# Fitting a nanobody to the helices and loops of a phosphopantetheine-binding protein

The target, a phosphopantetheine-binding protein from Eubacteriales, posed a problem of mixed chemistry. Its site combined helices and loops, with aromatic and aliphatic side chains lying among amides and charged groups. A binder had to cover the greasy parts without leaving the polar ones buried and unpaired.

Target sequence: MSETEKRVKDIWSEVFHTSDIALTDNFFEIGGDSIKGMQIITKLNQQLSFIEVTDFFEYQTIADIAAKIDQDYSWRE

Starting nanobody: EVQLVESGGGLVQPGGSLRLSCAASGRTSNTNGMGWYRQAPGKGRELVAGIRVFLDETGYADSVKGRFTISRDNAKNTLYLQMNSLRPEDTAVYYCAFRTAEYRGGLWYRADYWGQGTLVTVSS

The predicted pose of the binder on its target:
Amino acid sequence: MSETEKRVKDIWSEVFHTSDIALTDNFFEIGGDSIKGMQIITKLNQQLSFIEVTDFFEYQTIADIAAKIDQDYSWRE
Amino acid sequence: EVQLVESGGGLVQPGGSLRLSCAASGRTSNTNGMGWYRQAPGKGRELVAGIRVFLDETGYADSVKGRFTISRDNAKNTLYLQMNSLRPEDTAVYYCAFRTAEYRGGLWYRADYWGQGTLVTVSS
């Protein structure tokens, strides 16, 4: 589990009030809604990295969001 | 909102060293990334080194790894690039950049701030 994945999981766990979330769990399938989505987006922007609302429609797991964040900070290109 | 001023560029012989500084002023509390970029004549701008602020992680382009070190002094609001073992290929204008996450009108957006650049010439 990458450091970015750990930080995203911590934010999801805070918003869902549980640490029992797999990196591949789909946000909407585990009970995510627009309120929880906006809470997570706000915490990510304040505590980790820029992320847009549209990213939740495209990157719906902890692993996918973390990969998106890491891609934006890629040092190889 | 954020102003960046680079300094420390100049002429140096191959194998030499330079230290670049980037003084930041204005509102920097929402910065999540900082970096040094360079642009050689006739070429595109490339990332040289960066810091992910909240993860406290640094990264380097392969071409400078082991020779350049990025660092910051939060008390002075200053970003540094220590450049050792300089080569003619390192000749470029060097820019510092800060990335921010800004909340406006109910939406988050990214803003990038750039300095004016400082020229580094590596030549015998």

All structures and changes in binding described here were computed, and none was measured. Residues are numbered sequentially along each chain, not by an antibody scheme. Every swap was made in the nanobody, on the running best, which at first was the starting design.

## CDR2 and the ends of the target chain

The first candidate carried E57Y, replacing a CDR2 glutamate that only grazed the target's E3. It came out behind in the prediction. The tyrosine variant had no reliable pose, and so slight an original contact did not explain the loss.

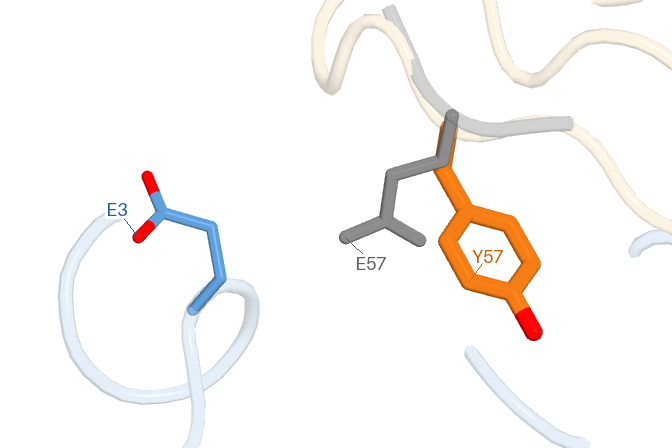
E57Y near the target's E3, with the old side chain gray, the new one orange and target residues blue. Dashes in these pictures mark polar contacts in a single prediction; the text follows the consensus of the predictions, so the two can differ.

G50R put a long, charged side chain on a CDR2 glycine that had been just within reach of the target's W75. The prediction was essentially unchanged. The arginine packed against W75, but that contact evidently brought no net benefit.

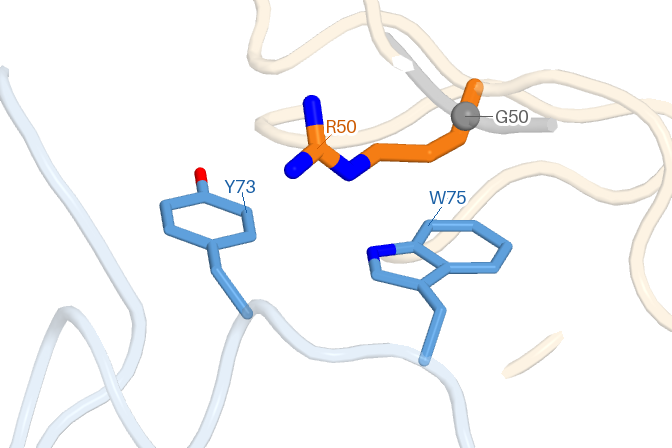
G50R with the target's Y73 and W75.

R52V removed a CDR2 arginine that lay against the target's D70 and Y73 and formed a salt bridge with D70. This candidate finished about level. The pose shifted, and valine rested on the target's Y73, W75 and R76. The binder's N32 gained the target's L48 and S49, its F54 traded Q46 and Q47 for T4, and its L55 left L48. The rearrangement may have offset the lost salt bridge. Arginine stayed.

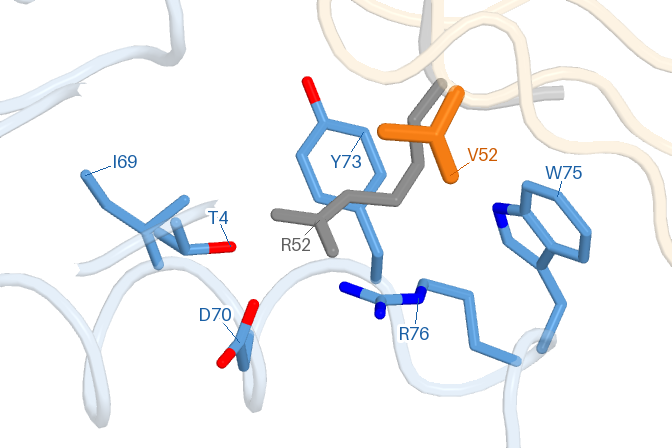
R52V with the target's T4, I69, D70, Y73, W75 and R76.

## The central helix and neighbouring positions

In CDR3, W108 lay across the target's helical residues T42, N45 and Q46. With W108L, the candidate came out far behind in the prediction. No dependable pose emerged. Leucine is hydrophobic too, so the loss suggested a need for the breadth of tryptophan's flat ring system.

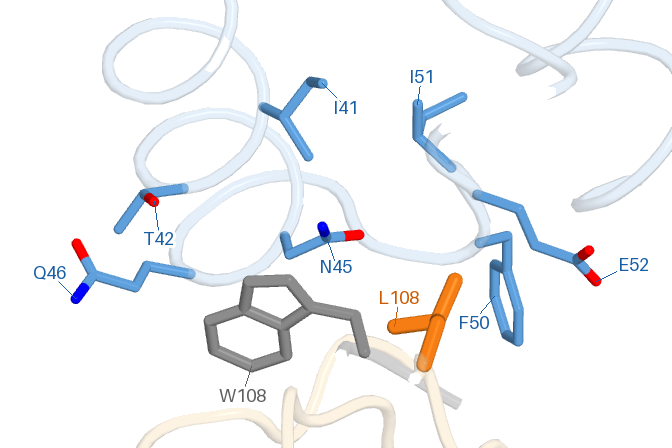
W108L with the target's I41, T42, N45, Q46, F50, I51 and E52.

W108T offered the same three target residues a small side chain with a hydroxyl group. The prediction put it far behind, again without a settled pose. Threonine can form hydrogen bonds, but it was probably too short to span this stretch of helix.

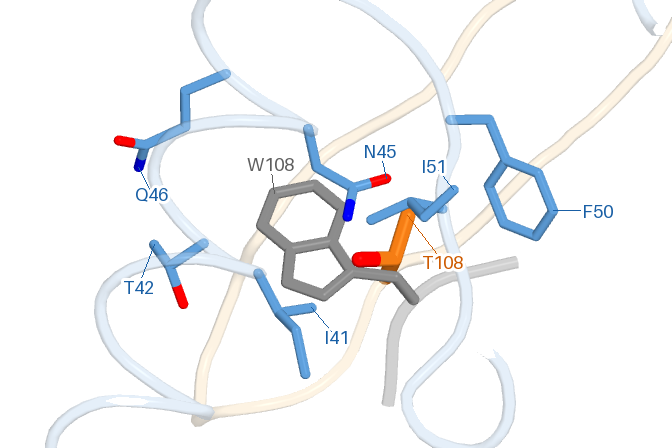
W108T laid onto the earlier design's pose, with the target's I41, T42, N45, Q46, F50 and I51.

Next door, Y109R replaced a tyrosine that skimmed the target's F50. Predicted binding hardly moved. Arginine made equally marginal contact, while the binder's N32 picked up the target's S49. Position 109 seemed peripheral.

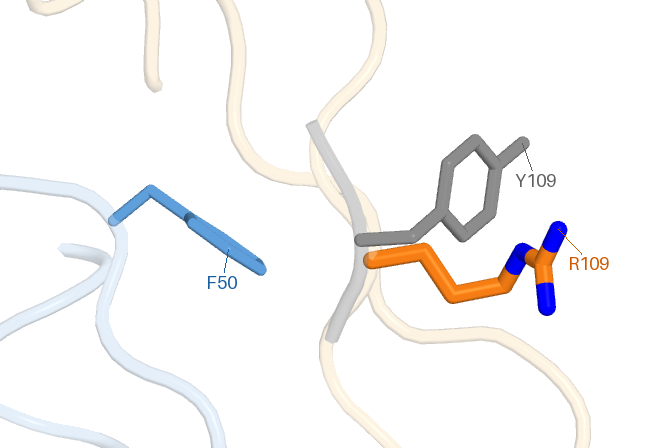
Y109R beside the target's F50.

Back in CDR2, I51F enlarged a residue that scarcely reached the target's W75. The result was a near tie with the running best. Phenylalanine engaged W75 no more closely, so the added ring apparently had little to contribute.

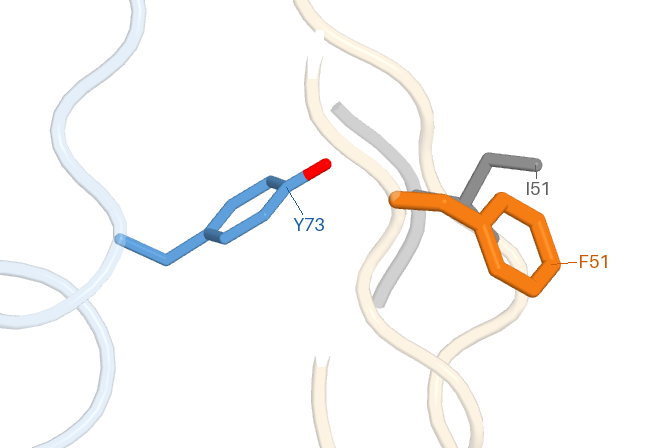
I51F with the target's Y73.

W108Y exchanged the tryptophan on the target's T42, N45 and Q46 for a smaller aromatic residue. It came out behind in the prediction, though less severely than leucine or threonine. Its pose was also uncertain, but the milder loss suggested that a single ring did part of tryptophan's job.

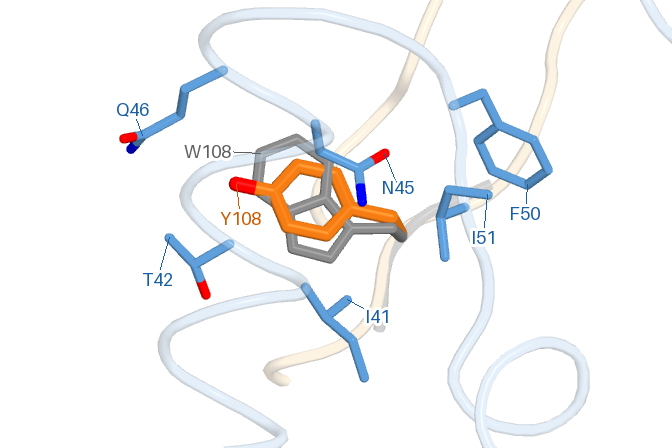
W108Y with the target's I41, T42, N45, Q46, F50 and I51.

## The loop around the target's F50 and the approach to W75

R110V shortened a CDR3 arginine that rested on the target's F50. This candidate fell behind in the prediction and could not be placed with confidence. Arginine's long chain and flat, charged tip suit an aromatic face, and valine may have lacked the reach.

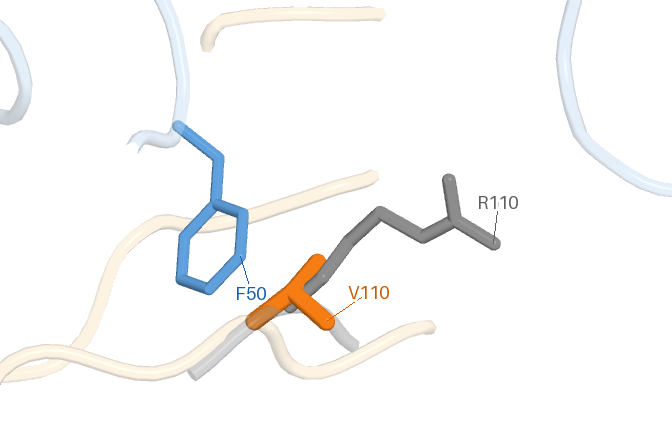
R110V beside the target's F50.

In CDR1, N32H replaced an asparagine that hydrogen-bonded to the target's Y73 through both backbone and side chain. The candidate came out ahead in the prediction and became the running best. Histidine retained hydrogen bonding to Y73, bonded to the backbone of the target's F50, and packed on L48, S49 and F50. The binder's R99 also settled against Y73. A polar ring probably suited this loop because it could both cover surface and pair with exposed backbone.

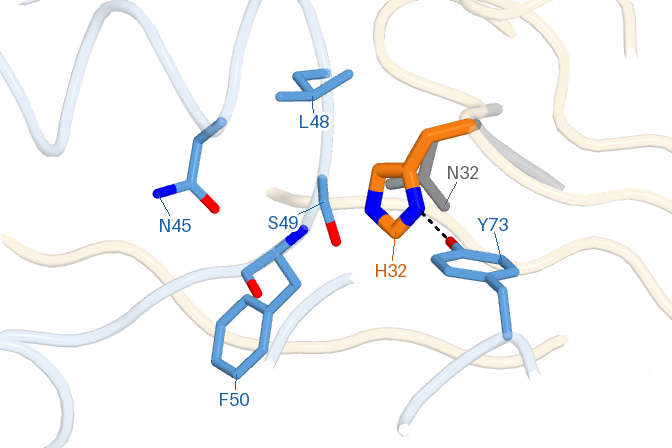
N32H with the target's N45, L48, S49, F50 and Y73.

G59V added a branched side chain to a CDR2 glycine at the fringe of the target's W75. It made no clear difference to the prediction. Valine and the binder's R99 both packed on W75, but R99 left Y73 and H32 lost its bond to the target's F50 backbone. These changes may have cancelled, and glycine stayed.

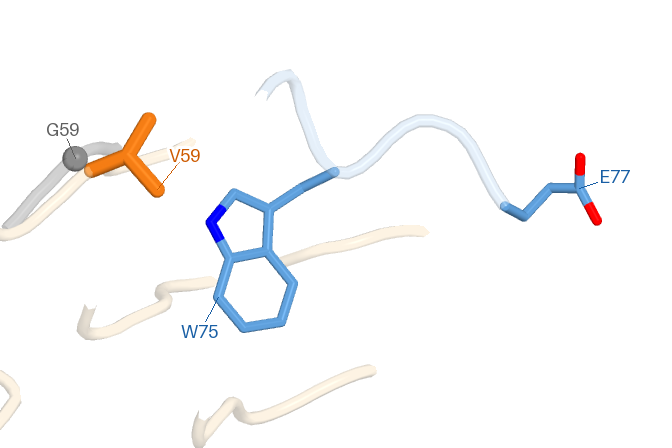
G59V with the target's W75 and E77.

## From the central helix to the target's L48

In the running best, W108 now hydrogen-bonded to the target's T42 as well as covering T42, N45 and Q46. Swapping it for valine, W108V, left the candidate far behind in the prediction. There was no trustworthy pose. Valine offered neither a broad ring nor a side-chain hydrogen bond donor, in keeping with the earlier losses here.

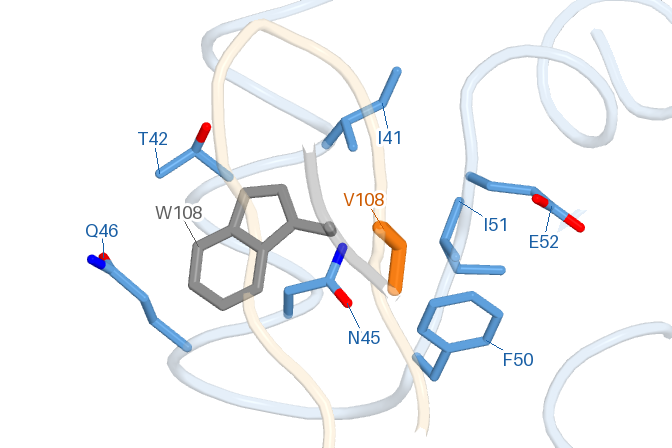
W108V laid onto the earlier design's pose, with the target's I41, T42, N45, Q46, F50, I51 and E52.

F54L altered a CDR2 residue whose ring touched the target's Q46, Q47 and L48 and whose backbone bonded to R7. In the prediction it trailed by a wide margin. Leucine kept the R7 bond and the packing on Q47 and L48, but lost Q46. Elsewhere, the binder's H32 gained the target's N45, A101 lost it, and W108 lost its bond to T42. The ring seemed to matter for reaching Q46, and perhaps for seating the neighbouring loops.

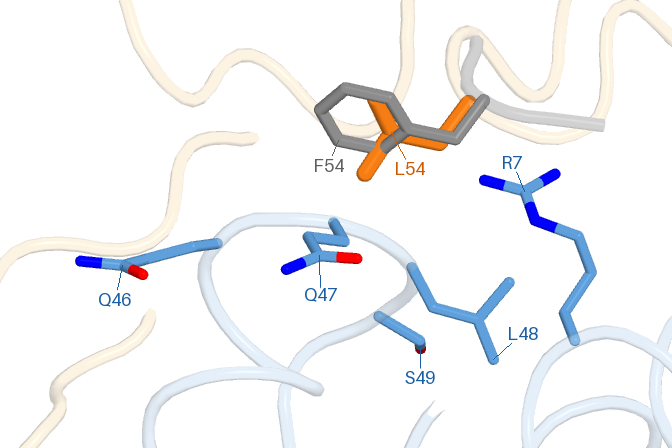
F54L with the target's R7, Q46, Q47, L48 and S49.

N30I made a CDR1 residue hydrophobic where asparagine had only brushed the target's N45 and Q46. The prediction placed this candidate ahead, and it became the running best, carrying H32 with it. Isoleucine packed on Q46, plausibly against the methylene groups that give even glutamine some greasy surface. The binder's H32 gained packing on N45, while A101 lost N45 and R99 lost Y73.

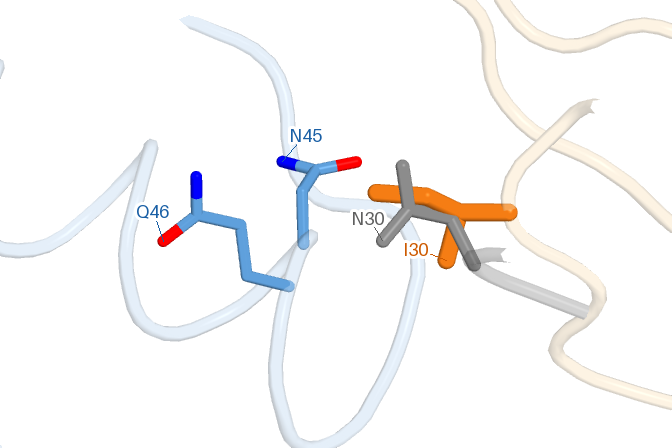
N30I with the target's N45 and Q46.

By then, the binder's H32 bonded to the backbones of the target's N45 and F50, packed on N45, S49 and F50, and reached Y73 through its own backbone. H32F, which substituted a nonpolar ring, came out behind in the prediction. Phenylalanine kept only the packing on S49 and F50. The binder's A101 regained N45, but R99 lost its bond to the target's D72 backbone. Histidine's ring nitrogens therefore seemed to supply something that bulk alone could not.

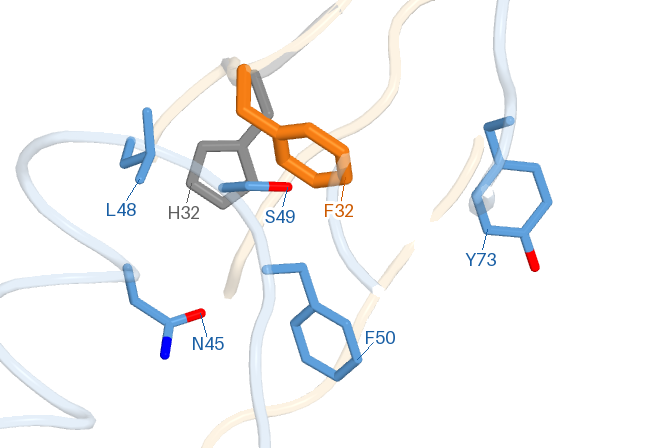
H32F with the target's N45, L48, S49, F50 and Y73.

L55I moved the branch point of a CDR2 leucine that contacted the target's E3, R7 and L48. The two designs were predicted to bind about equally. Isoleucine kept E3 and R7 but lost L48, while the binder's R52 bonded to T4 and R99 returned to Y73. The position appeared to tolerate either shape, and leucine was retained.

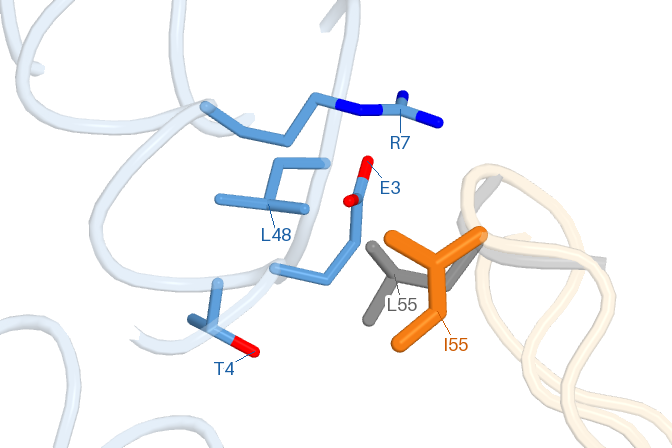
L55I with the target's E3, T4, R7 and L48.

## The target's aromatic tail and helical face

G50Q placed an amide side chain on the CDR2 glycine that lay at the edge of the target's W75. It came out ahead in the prediction and joined I30 and H32 in the running best. Glutamine packed on the target's Y73 and W75 and hydrogen-bonded to the Y73 backbone. The binder's framework residue A61 also met W75, and R99 packed on Y73. Since arginine here had covered W75 without benefit, albeit in an earlier design, the added engagement of Y73 was the likely advantage.

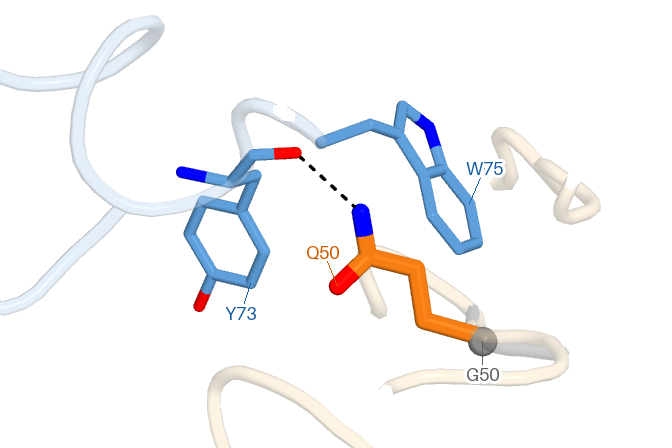
G50Q with the target's Y73 and W75.

F54V put a short, branched residue in place of the ring on the target's Q46, Q47 and L48, where the binder's backbone also bonded to R7. This candidate landed far behind in the prediction. Valine still touched Q47 and L48 but lost Q46 and the R7 bond. Leucine had fared poorly even with that bond intact, so the missing ring and its Q46 contact were the more likely common cause.

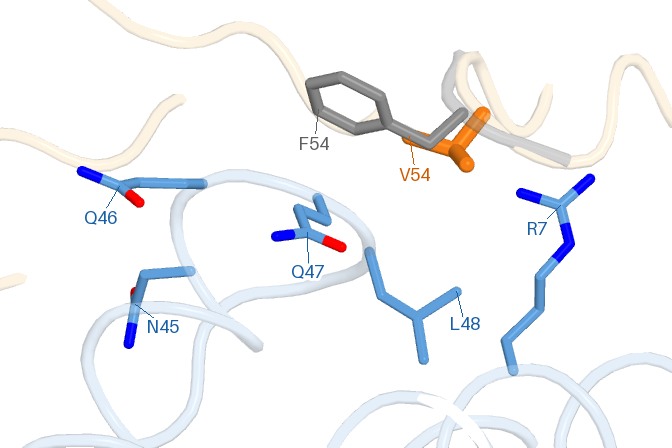
F54V with the target's R7, N45, Q46, Q47 and L48.

L107R introduced a charge at a CDR3 leucine that made only glancing contact with the target's M38 and V53. The prediction was much the same as before. Arginine found no lasting partner on the target, suggesting that this position contributed little, and the swap was not kept.

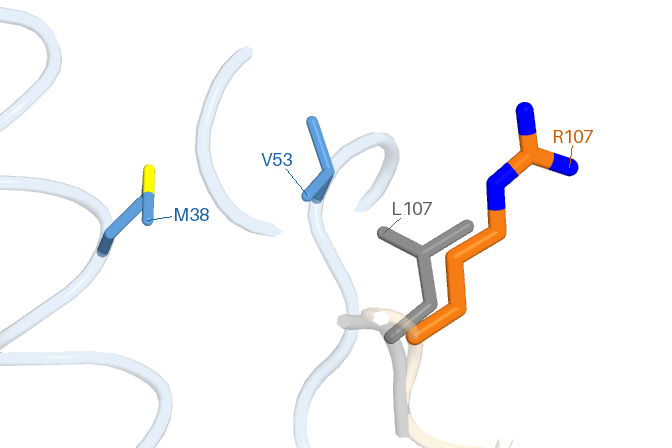
L107R with the target's M38 and V53.

## What the target wants from a binder

The best design overall combined N30I, N32H and G50Q. It came out far ahead of the start in the prediction, with a confidently modelled interface.

Final nanobody: EVQLVESGGGLVQPGGSLRLSCAASGRTSITHGMGWYRQAPGKGRELVAQIRVFLDETGYADSVKGRFTISRDNAKNTLYLQMNSLRPEDTAVYYCAFRTAEYRGGLWYRADYWGQGTLVTVSS

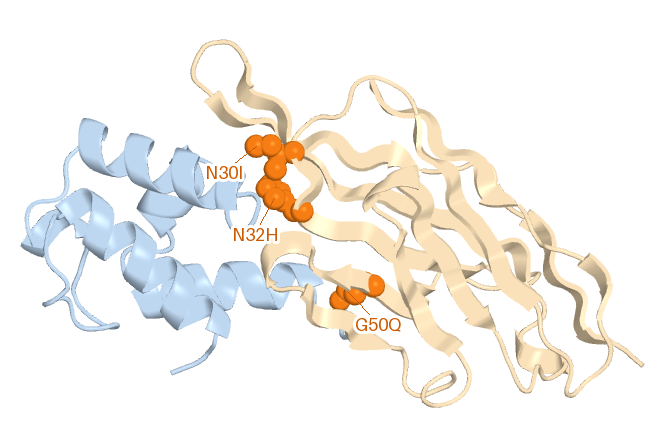
The whole final complex, with the target pale blue, the binder pale orange and the side chains that differ from the start shown as orange spheres.

The predictions favored large aromatic residues at two binder positions: tryptophan at 108, across the target's T42, N45 and Q46, and phenylalanine at 54, against Q46, Q47 and L48. They also preferred arginine to valine at 110, on the target's F50, and isoleucine to asparagine at 30, on Q46.

Where the target exposed its backbone, the predictions favored side chains that could both pack and hydrogen-bond. Histidine at binder position 32 did this at the target's N45 and F50, and glutamine at binder position 50 did it at Y73. The binder's L47, R52, L55, A61, R99 and A101 completed the interface, although 52 and 55 each tolerated a substitute.

The predictions argued against shrinking binder positions 54, 108 or 110, removing the polar atoms at 32, or placing tyrosine at 57. They gave no reward for extra packing on the target's W75 alone, or for the swaps tried at the peripheral binder positions 51, 107 and 109.